Nanobody substitutions against a DUF3010 domain-containing protein

The target was a DUF3010 domain-containing protein from Gammaproteobacteria, and the sequence used may represent one domain of it. The binder was a nanobody (VHH). Residues are numbered sequentially along each chain, not by an antibody scheme.

Target sequence: MKICAVELRSNEAVICLLTKSNGLFDLPECRAQKFIMQDSMDNEQMRNFQQTFKKLLDDYQIDRVVIRTRETRGKFAGSAIGFKLEAAIQLIDGVEVDFITSQEIKQKLKRNPLAIEFRATGLRQFQEAAFMTGYAYLGK

Starting nanobody: QVQLVESGGGLVQAGGSLRLSCAASGSISSNSAMGWYRQAPGKQRELVAAINSNGLRFYADSVKGRFTLSRDNAKNTVYLQMNSLKPEDTAVYYCNVRGAGSYWGQGTQVTVSS

Structure prediction before any mutation:
């Protein structure tokens, strides 16, 4: 299974690709690290985001997108732009999207701790939350 | 407190094989992960391979297909089978255990001559 893990933050979709096959965990090389929305009120920019994201999923043969959930209300609610990006991803034809909560991630990592130091992944520091999301989703 | 004992390092010709062992003792949780890192002179320490208690494995690209990591959970021991060794595999190899804390062994030297 090859997944694209996504953390939506501010006006960005931060990504990390992960694979699991026959007990082998891997981090596929990927030049894209995040997608930035400059103006979510611009229909062309929203379409370009969706099309660019779809191209990534097709190029890397992603089986599933995994999105870390955010609150919709309250002091810690996710950004409105982030929810627009989330919806754009969900609407991509032929893509399966799963959601995982921060609580679920915490519980899965407690049961199955990260086997490697994050720094050893070679990922950028801002990708850590996306990586932990994908690792928790794939790990058992 | 966790103690790690590495063994199996040494000198080998290119194309040869070595098997490293790391036995962990002390207060180790059953869900701890174990792995190997290496550091060559003048370079940063890098991950080689890691395995969790459920057998989920990770390998650095430079060693895939040549190195195999396995684990004996009953003995809290990991083994690194290193085949088709190259001079660039020359390094000190460190065992690591991760769980409630992170613990490191003293290291074992692997030298691959051309």
């Amino acid at each position: 299974m090859k997944i694209c893990a996504v953390e939506l933050r501010s006006n960005e979709a931060v990504i990390c690709l992960l694979t699991k096959s026959n007990g082998l965990f891997d981090l596929p090389e990927c030049r894209a690290q995040k997608f930035i929305m400059q103006d979510s009120m611009d229909n062309e920019q929203m379409r370009n985001f969706q099309q660019t994201f779809k191209k990534l999923l097709d190029d890397y043969q992603i089986d599933r997108v995994v999105i870390r959930t955010r609150e919709t209300r309250g002091k810690f609610a996710g950004s409105a732009i982030g929810f627009k990006l989330e919806a754009a991803i969900q609407l991509i034809d032929g893509v399966e999207v799963d959601f995982i909560t921060s609580q679920e991630i915490k519980q899965k990592l407690k049961r199955n701790p990260l086997a490697i130091e994050f720094r050893a992944t070679g990922l950028r520091q801002f990708q850590e939350a996306a990586f932990m999301t994908g690792y928790a989703y794939l790990g058992k | 407190q966790v103690q790690l004992v590495e063994s199996g390092g040494g000198l080998v010709q290119a194309g040869g094989s070595l098997r490293l062992s790391c036995a962990a003792s002390g207060s180790i949780s059953s869900n701890s992960a174990m792995g190997w890192y290496r550091q060559a002179p003048g370079k940063q320490r890098e991950l080689v391979a890691a395995i969790n208690s459920n057998g989920l494995r990770f390998y650095a690209d430079s060693v895939k297909g040549r190195f195999t990591l396995s684990r004996d959970n009953a003995k809290n021991t990991v083994y690194l089978q290193m085949n088709s060794l190259k001079p660039e595999d020359t390094a000190v190899y460190y065992c690591n255990v991760r769980g409630a804390g992170s613990y490191w062994g003293q290291g074992t030297q692997v030298t691959v001559s051309s």

The site comprised the target's strands and turn from K20 to L27, a loop from N112 to E117 with helical residues on either side, and the end of the chain at K140. The starting nanobody laid CDR2 along the strand region and met the loop with CDR1, CDR2, CDR3 and framework residues. All structures and outcomes here were computed, and none was confirmed by experiment. Each variant was built on and compared with the incumbent, the best design up to that point.

The first variant was R98->F in CDR3, and its predicted affinity class was compromised. R98 had hydrogen-bonded to the backbone of target L114 and lain against target E117. Phenylalanine has no side-chain donor for that bond and no positive charge to suit an acidic neighbour. This may explain the loss, although the variant could not be placed on the target with confidence. The starting design remained the incumbent.

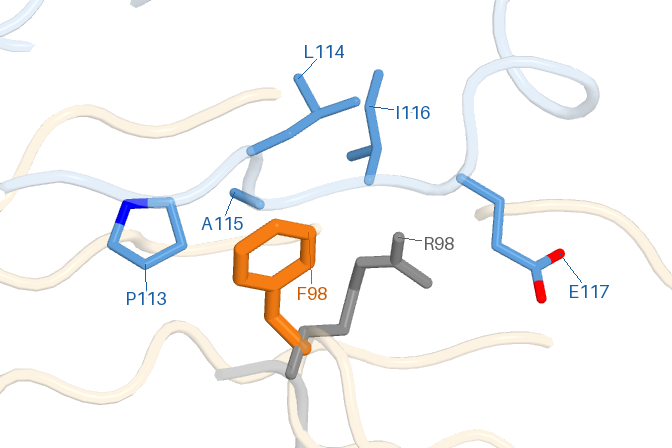
R98->F overlaid on the incumbent's pose near target L114 and E117, with the old side chain gray, the new one orange and target residues blue. Each close-up shows one of several predicted models, with close polar atoms joined by dashes; a bond that most other predictions lack is treated as absent in the text.

With A33->L + Y59->R, affinity for the target seemed far lower in the prediction. A33 in CDR1 had rested on target A115, and Y59 in CDR2 on target L24. Leucine might have crowded a close fit between alanines, and arginine might have been a poor partner for the hydrophobic L24. No reliable complex emerged, and the two effects could not be separated. Both substitutions were dropped.

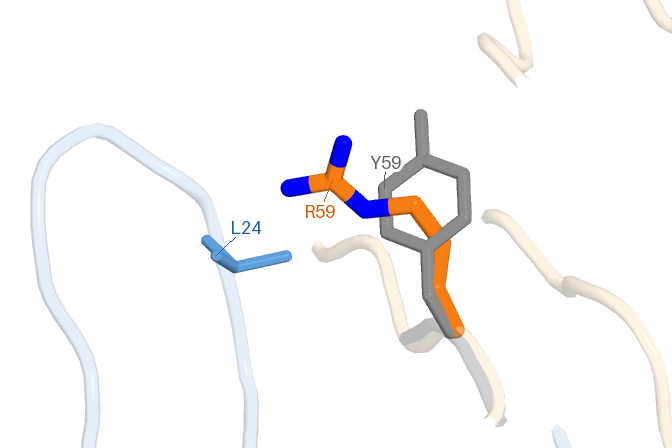
Y59->R overlaid on the incumbent's pose beside target L24.

When the binder carried N54->S + G55->I in CDR2, its predicted affinity fell. N54 had hydrogen-bonded to the backbone of target K140, while G55 only grazed target G23. The shorter serine might not reach K140, and isoleucine cannot easily adopt the backbone angles open to glycine. The pose was uncertain and either substitution could have been responsible, so neither was kept.

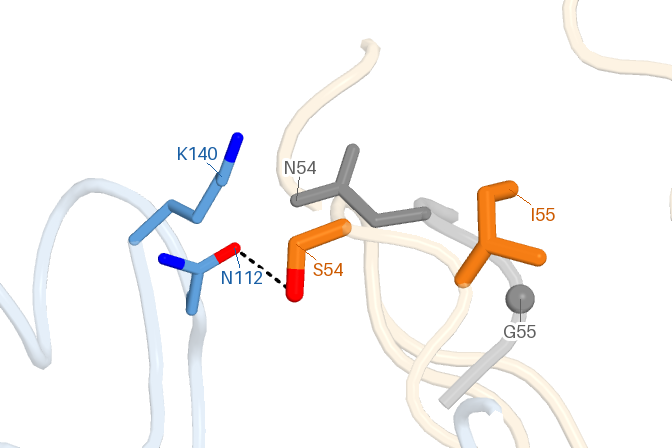
N54->S + G55->I with target N112 and K140.

For F58->G in CDR2, the computed affinity class was compromised. The ring of F58 had sat against target F25, L27 and I116, a hydrophobic patch joining the strand region to the loop. Glycine gave no dependable pose, presumably because it left this patch uncovered and made the binder's backbone more flexible. F58 was retained.

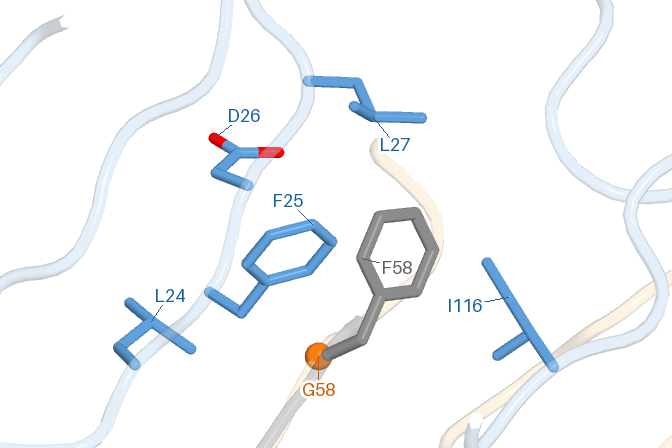
F58->G overlaid on the incumbent's pose near target F25, L27 and I116.

The R98->L variant appeared to have lower predicted affinity than the incumbent. Leucine could offer some nonpolar contact in place of the arginine stem, but like phenylalanine it could not donate a side-chain hydrogen bond to the backbone of target L114. Its placement was likewise unresolved. Hydrophobic bulk alone, whether aromatic or aliphatic, seemed insufficient here, and R98 stayed.

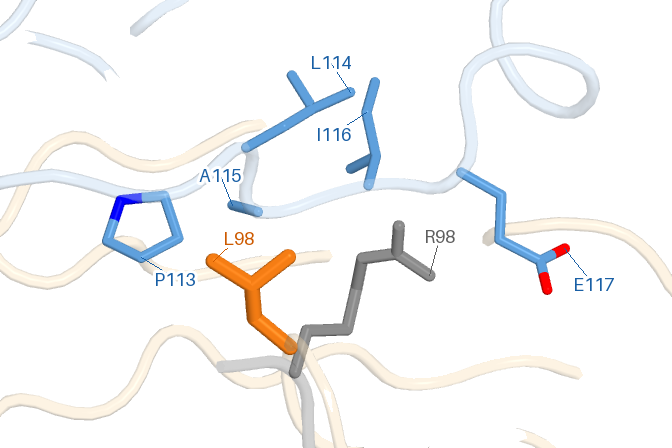
R98->L overlaid on the incumbent's pose along the target loop from P113 to E117.

Once the binder carried N54->E, its modelled affinity rose. Asparagine's contact had been the hydrogen bond to the backbone of target K140. Glutamate kept such a bond, added one to target N112, and lay against both residues. Its extra length probably let it span the loop and the chain end, and a negative charge plausibly suited the lysine there. This variant became the incumbent.

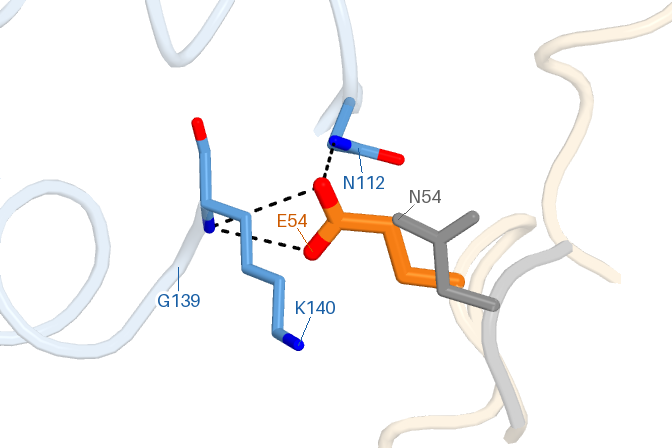
N54->E with target N112, G139 and K140.

The predicted affinity class for L56->F in CDR2 was severely compromised. L56 had fitted against target K20, G23 and F25 around the turn. A rigid ring may have been harder to accommodate than the branched leucine, but without a trustworthy pose the contacts did not establish a cause. The substitution was discarded.

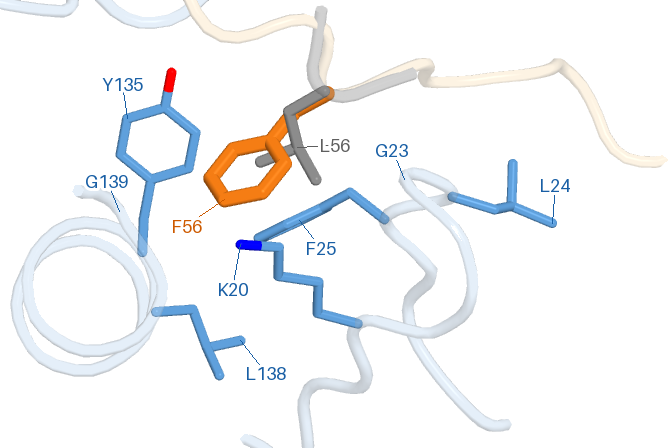
L56->F with target K20, G23, F25 and Y135.

The E54->I variant seemed, by prediction, to bind far more weakly than the incumbent. Isoleucine removed the carboxylate from a residue that had hydrogen-bonded to target N112 and the K140 backbone, and no convincing complex was obtained. A nonpolar side chain probably left those polar groups without a partner. E54 was kept.

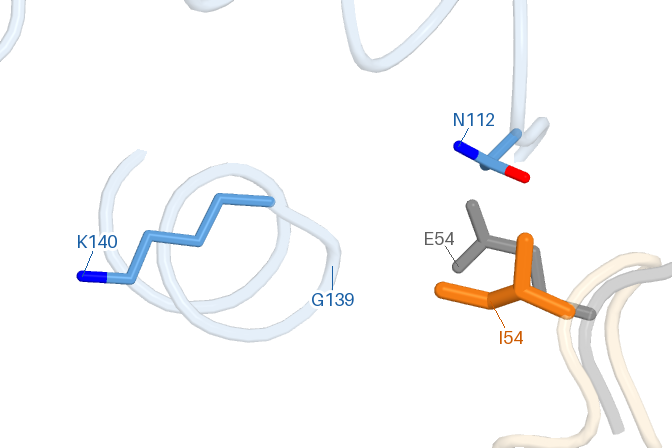
E54->I with target N112, G139 and K140.

With F58->W in the binder, expected affinity dropped. In the incumbent, F58 touched target F25, D26, L27 and I116, whereas tryptophan reached only F25 and I116. Elsewhere, binder Y37 lost its hydrogen bond to the backbone of target E117, and binder R98 lost both its bond to the L114 backbone and its contact with I116. The larger ring apparently shifted the nanobody against the loop. Together with the glycine result, this suggested a space well matched to phenylalanine, which remained.

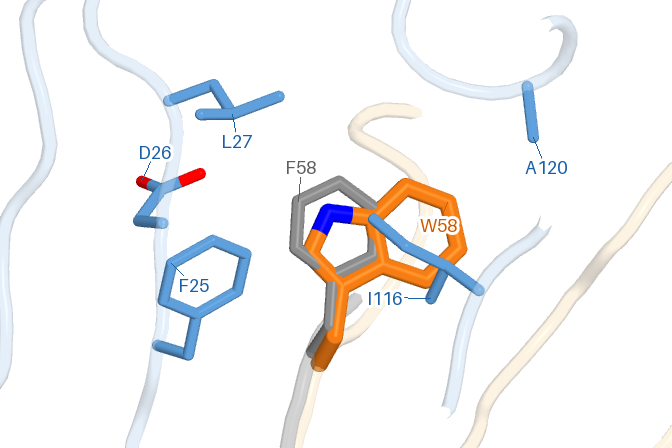
F58->W with target F25, D26, L27 and I116.

For E54->V, the modelled affinity class was heavily compromised. Valine is short, branched and nonpolar, so it could not be expected to reproduce glutamate's hydrogen bonds to target N112 and K140. The pose was again doubtful. Since valine and isoleucine both fared badly, the position seemed to call for a polar group with some reach. The incumbent was unchanged.

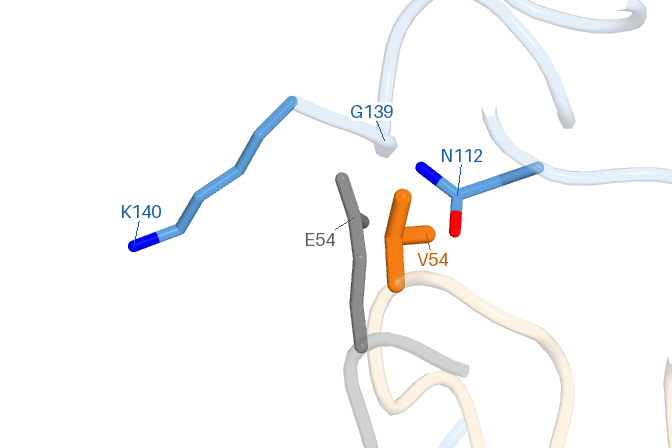
E54->V overlaid on the incumbent's pose near target N112 and K140.

The N52->D variant, in CDR2, had a seemingly higher computed affinity than the incumbent. N52 had hydrogen-bonded to target Y135. Aspartate preserved that bond while also touching and hydrogen-bonding to target N112, and the backbone of neighbouring binder S53 gained a bond to N112 as well. The two side chains are nearly the same size, so the benefit probably came from the carboxylate, which can accept hydrogen bonds from both a tyrosine hydroxyl and an asparagine amide. The new incumbent carried D52 and E54.

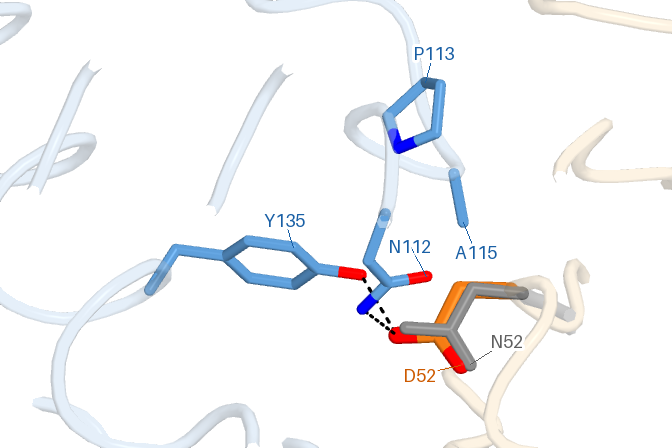
N52->D with target N112 and Y135.

When the binder carried R57->Y in CDR2, its predicted affinity held about steady. R57 had made backbone-to-backbone hydrogen bonds with target G23 and F25 and had leaned on L24. Tyrosine kept the bonds and gave up the L24 contact. The position evidently worked mainly through its main chain, which would explain why such a different side chain mattered so little. The substitution was not carried forward.

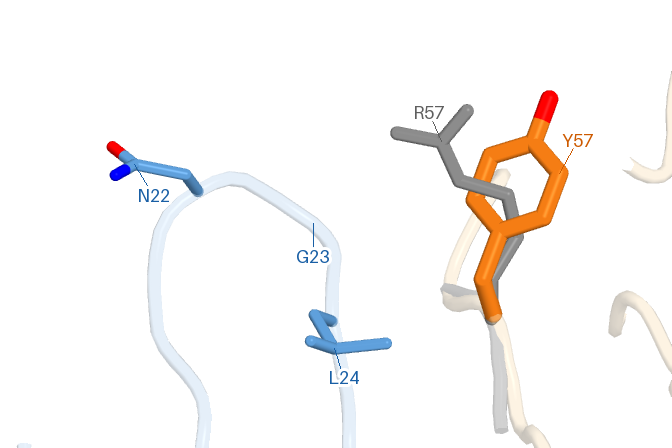
R57->Y with target N22, G23 and L24.

The computed affinity class for A50->Y in CDR2 was badly compromised. The methyl group of A50 had met target A115, in the middle of the loop. The variant could not be positioned reliably, and the likeliest reading was that a tyrosine ring had no room where the two proteins approached so closely. A50 was retained.

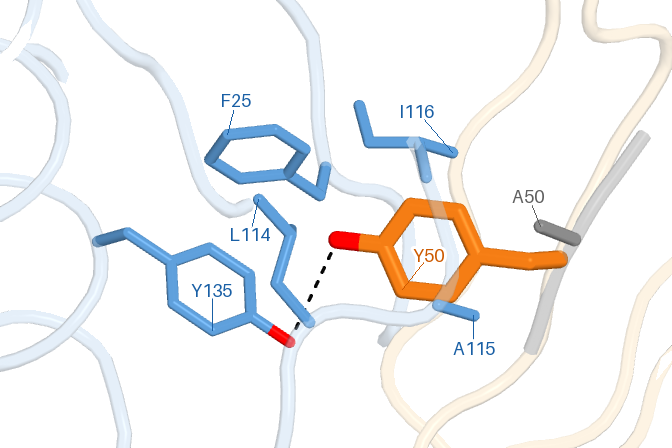
A50->Y with target L114, A115, I116 and Y135.

The R98->K variant's predicted affinity appeared lower than the incumbent's. By this stage R98 lay along target A115, I116 and E117 while bonding to the L114 backbone. Lysine still touched A115 and I116 but lost the hydrogen bond and the E117 contact. Positive charge was therefore not enough. All three replacements pointed to a need for the reach and hydrogen-bonding geometry of the guanidinium group, and arginine stayed.

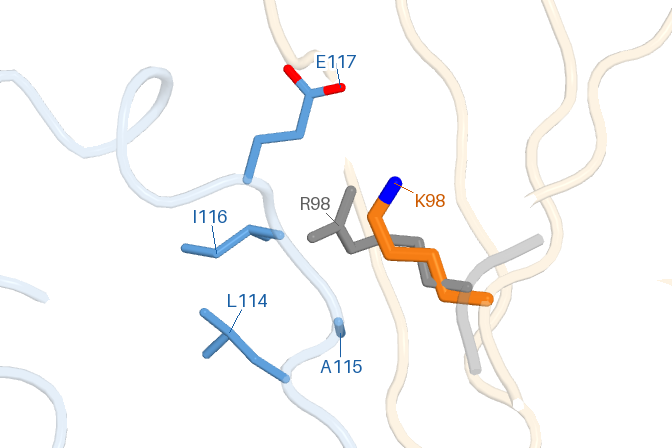
R98->K with the target loop from L114 to E117.

With A33->Q in the binder, modelled affinity fell sharply. Glutamine kept alanine's contact with target A115 and added P113, while binder L56 newly touched target Y135. However, binder N31 lost its hydrogen bond to the backbone of target K110, and binder Y37 lost both its backbone bond and its packing with target E117. The longer side chain seemed to displace the nanobody at both ends of the loop. This agreed with the earlier variant containing L33, and here the position had been changed alone. A33 was kept.

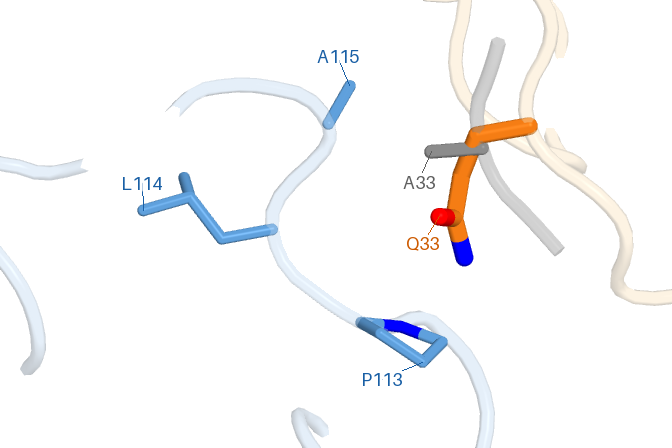
A33->Q with target P113, L114 and A115.

For L56->Y + R57->F, the predicted affinity class was improved. L56 had contacted target K20, G23, L24 and F25, and tyrosine exchanged F25 for S21. F57 preserved the backbone bonds to target G23 and F25 but lost arginine's contact with L24. Binder E54 also gained a salt bridge to target K20. The neutral result for Y57 hinted that position 56 mattered more, but neither substitution was tested alone. The contacts did not explain the contrast with F56, although tyrosine's hydroxyl might suit the polar surroundings of K20 and S21, and the neighbouring binder residues had also changed. Both substitutions were carried forward.

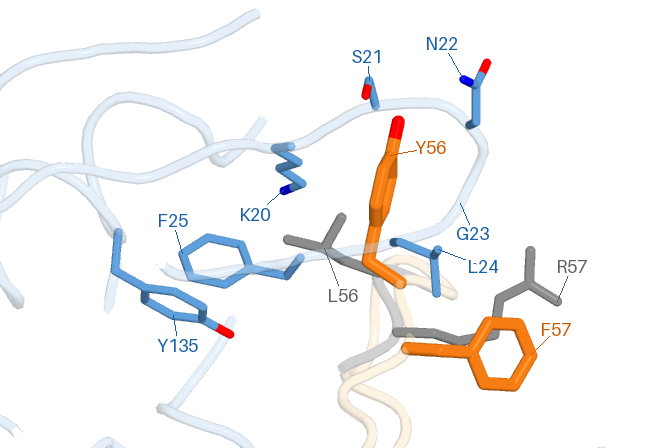
L56->Y + R57->F with the target segment from K20 to F25 and target Y135.

The best design overall combined N52->D + N54->E + L56->Y + R57->F, all in CDR2. Its predicted binding was far better than that of the starting nanobody, and its interface was modelled with confidence.

Final nanobody: QVQLVESGGGLVQAGGSLRLSCAASGSISSNSAMGWYRQAPGKQRELVAAIDSEGYFFYADSVKGRFTLSRDNAKNTVYLQMNSLKPEDTAVYYCNVRGAGSYWGQGTQVTVSS

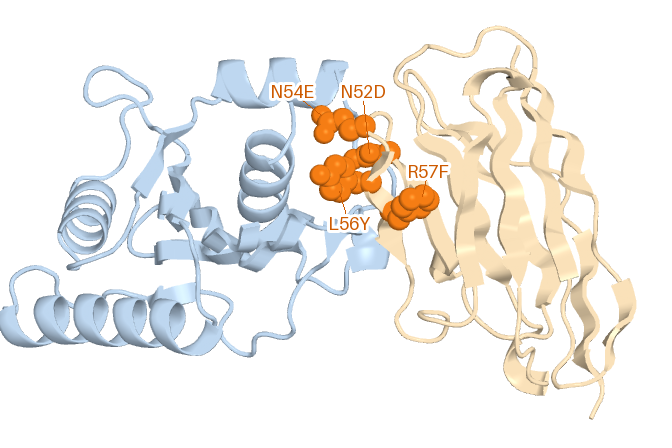
The final complex, with the target pale blue, the binder pale orange and the side chains that differ from the start shown as orange spheres.

Overall, the predictions favored a binder that fitted closely against the target loop and brought acidic groups to the polar surface beside it. Aspartate at binder position 52 linked target N112 and Y135, and glutamate at 54 reached target K20, N112 and K140. Arginine at 98 engaged the loop from L114 to E117, with binder N31 and Y37 bonding to the target backbone at either end. Phenylalanine at 58 covered the hydrophobic patch around target F25 and I116, while alanines at 33 and 50 left room for target A115. Position 57 supplied backbone pairing with target G23 and F25 and tolerated aromatic side chains, and tyrosine at 56 was favored in combination with F57. The predictions disfavored bulk at 33 or 50, branched nonpolar residues at 54, glycine or tryptophan at 58, phenylalanine at 56 as a lone substitution, and every replacement tried for R98.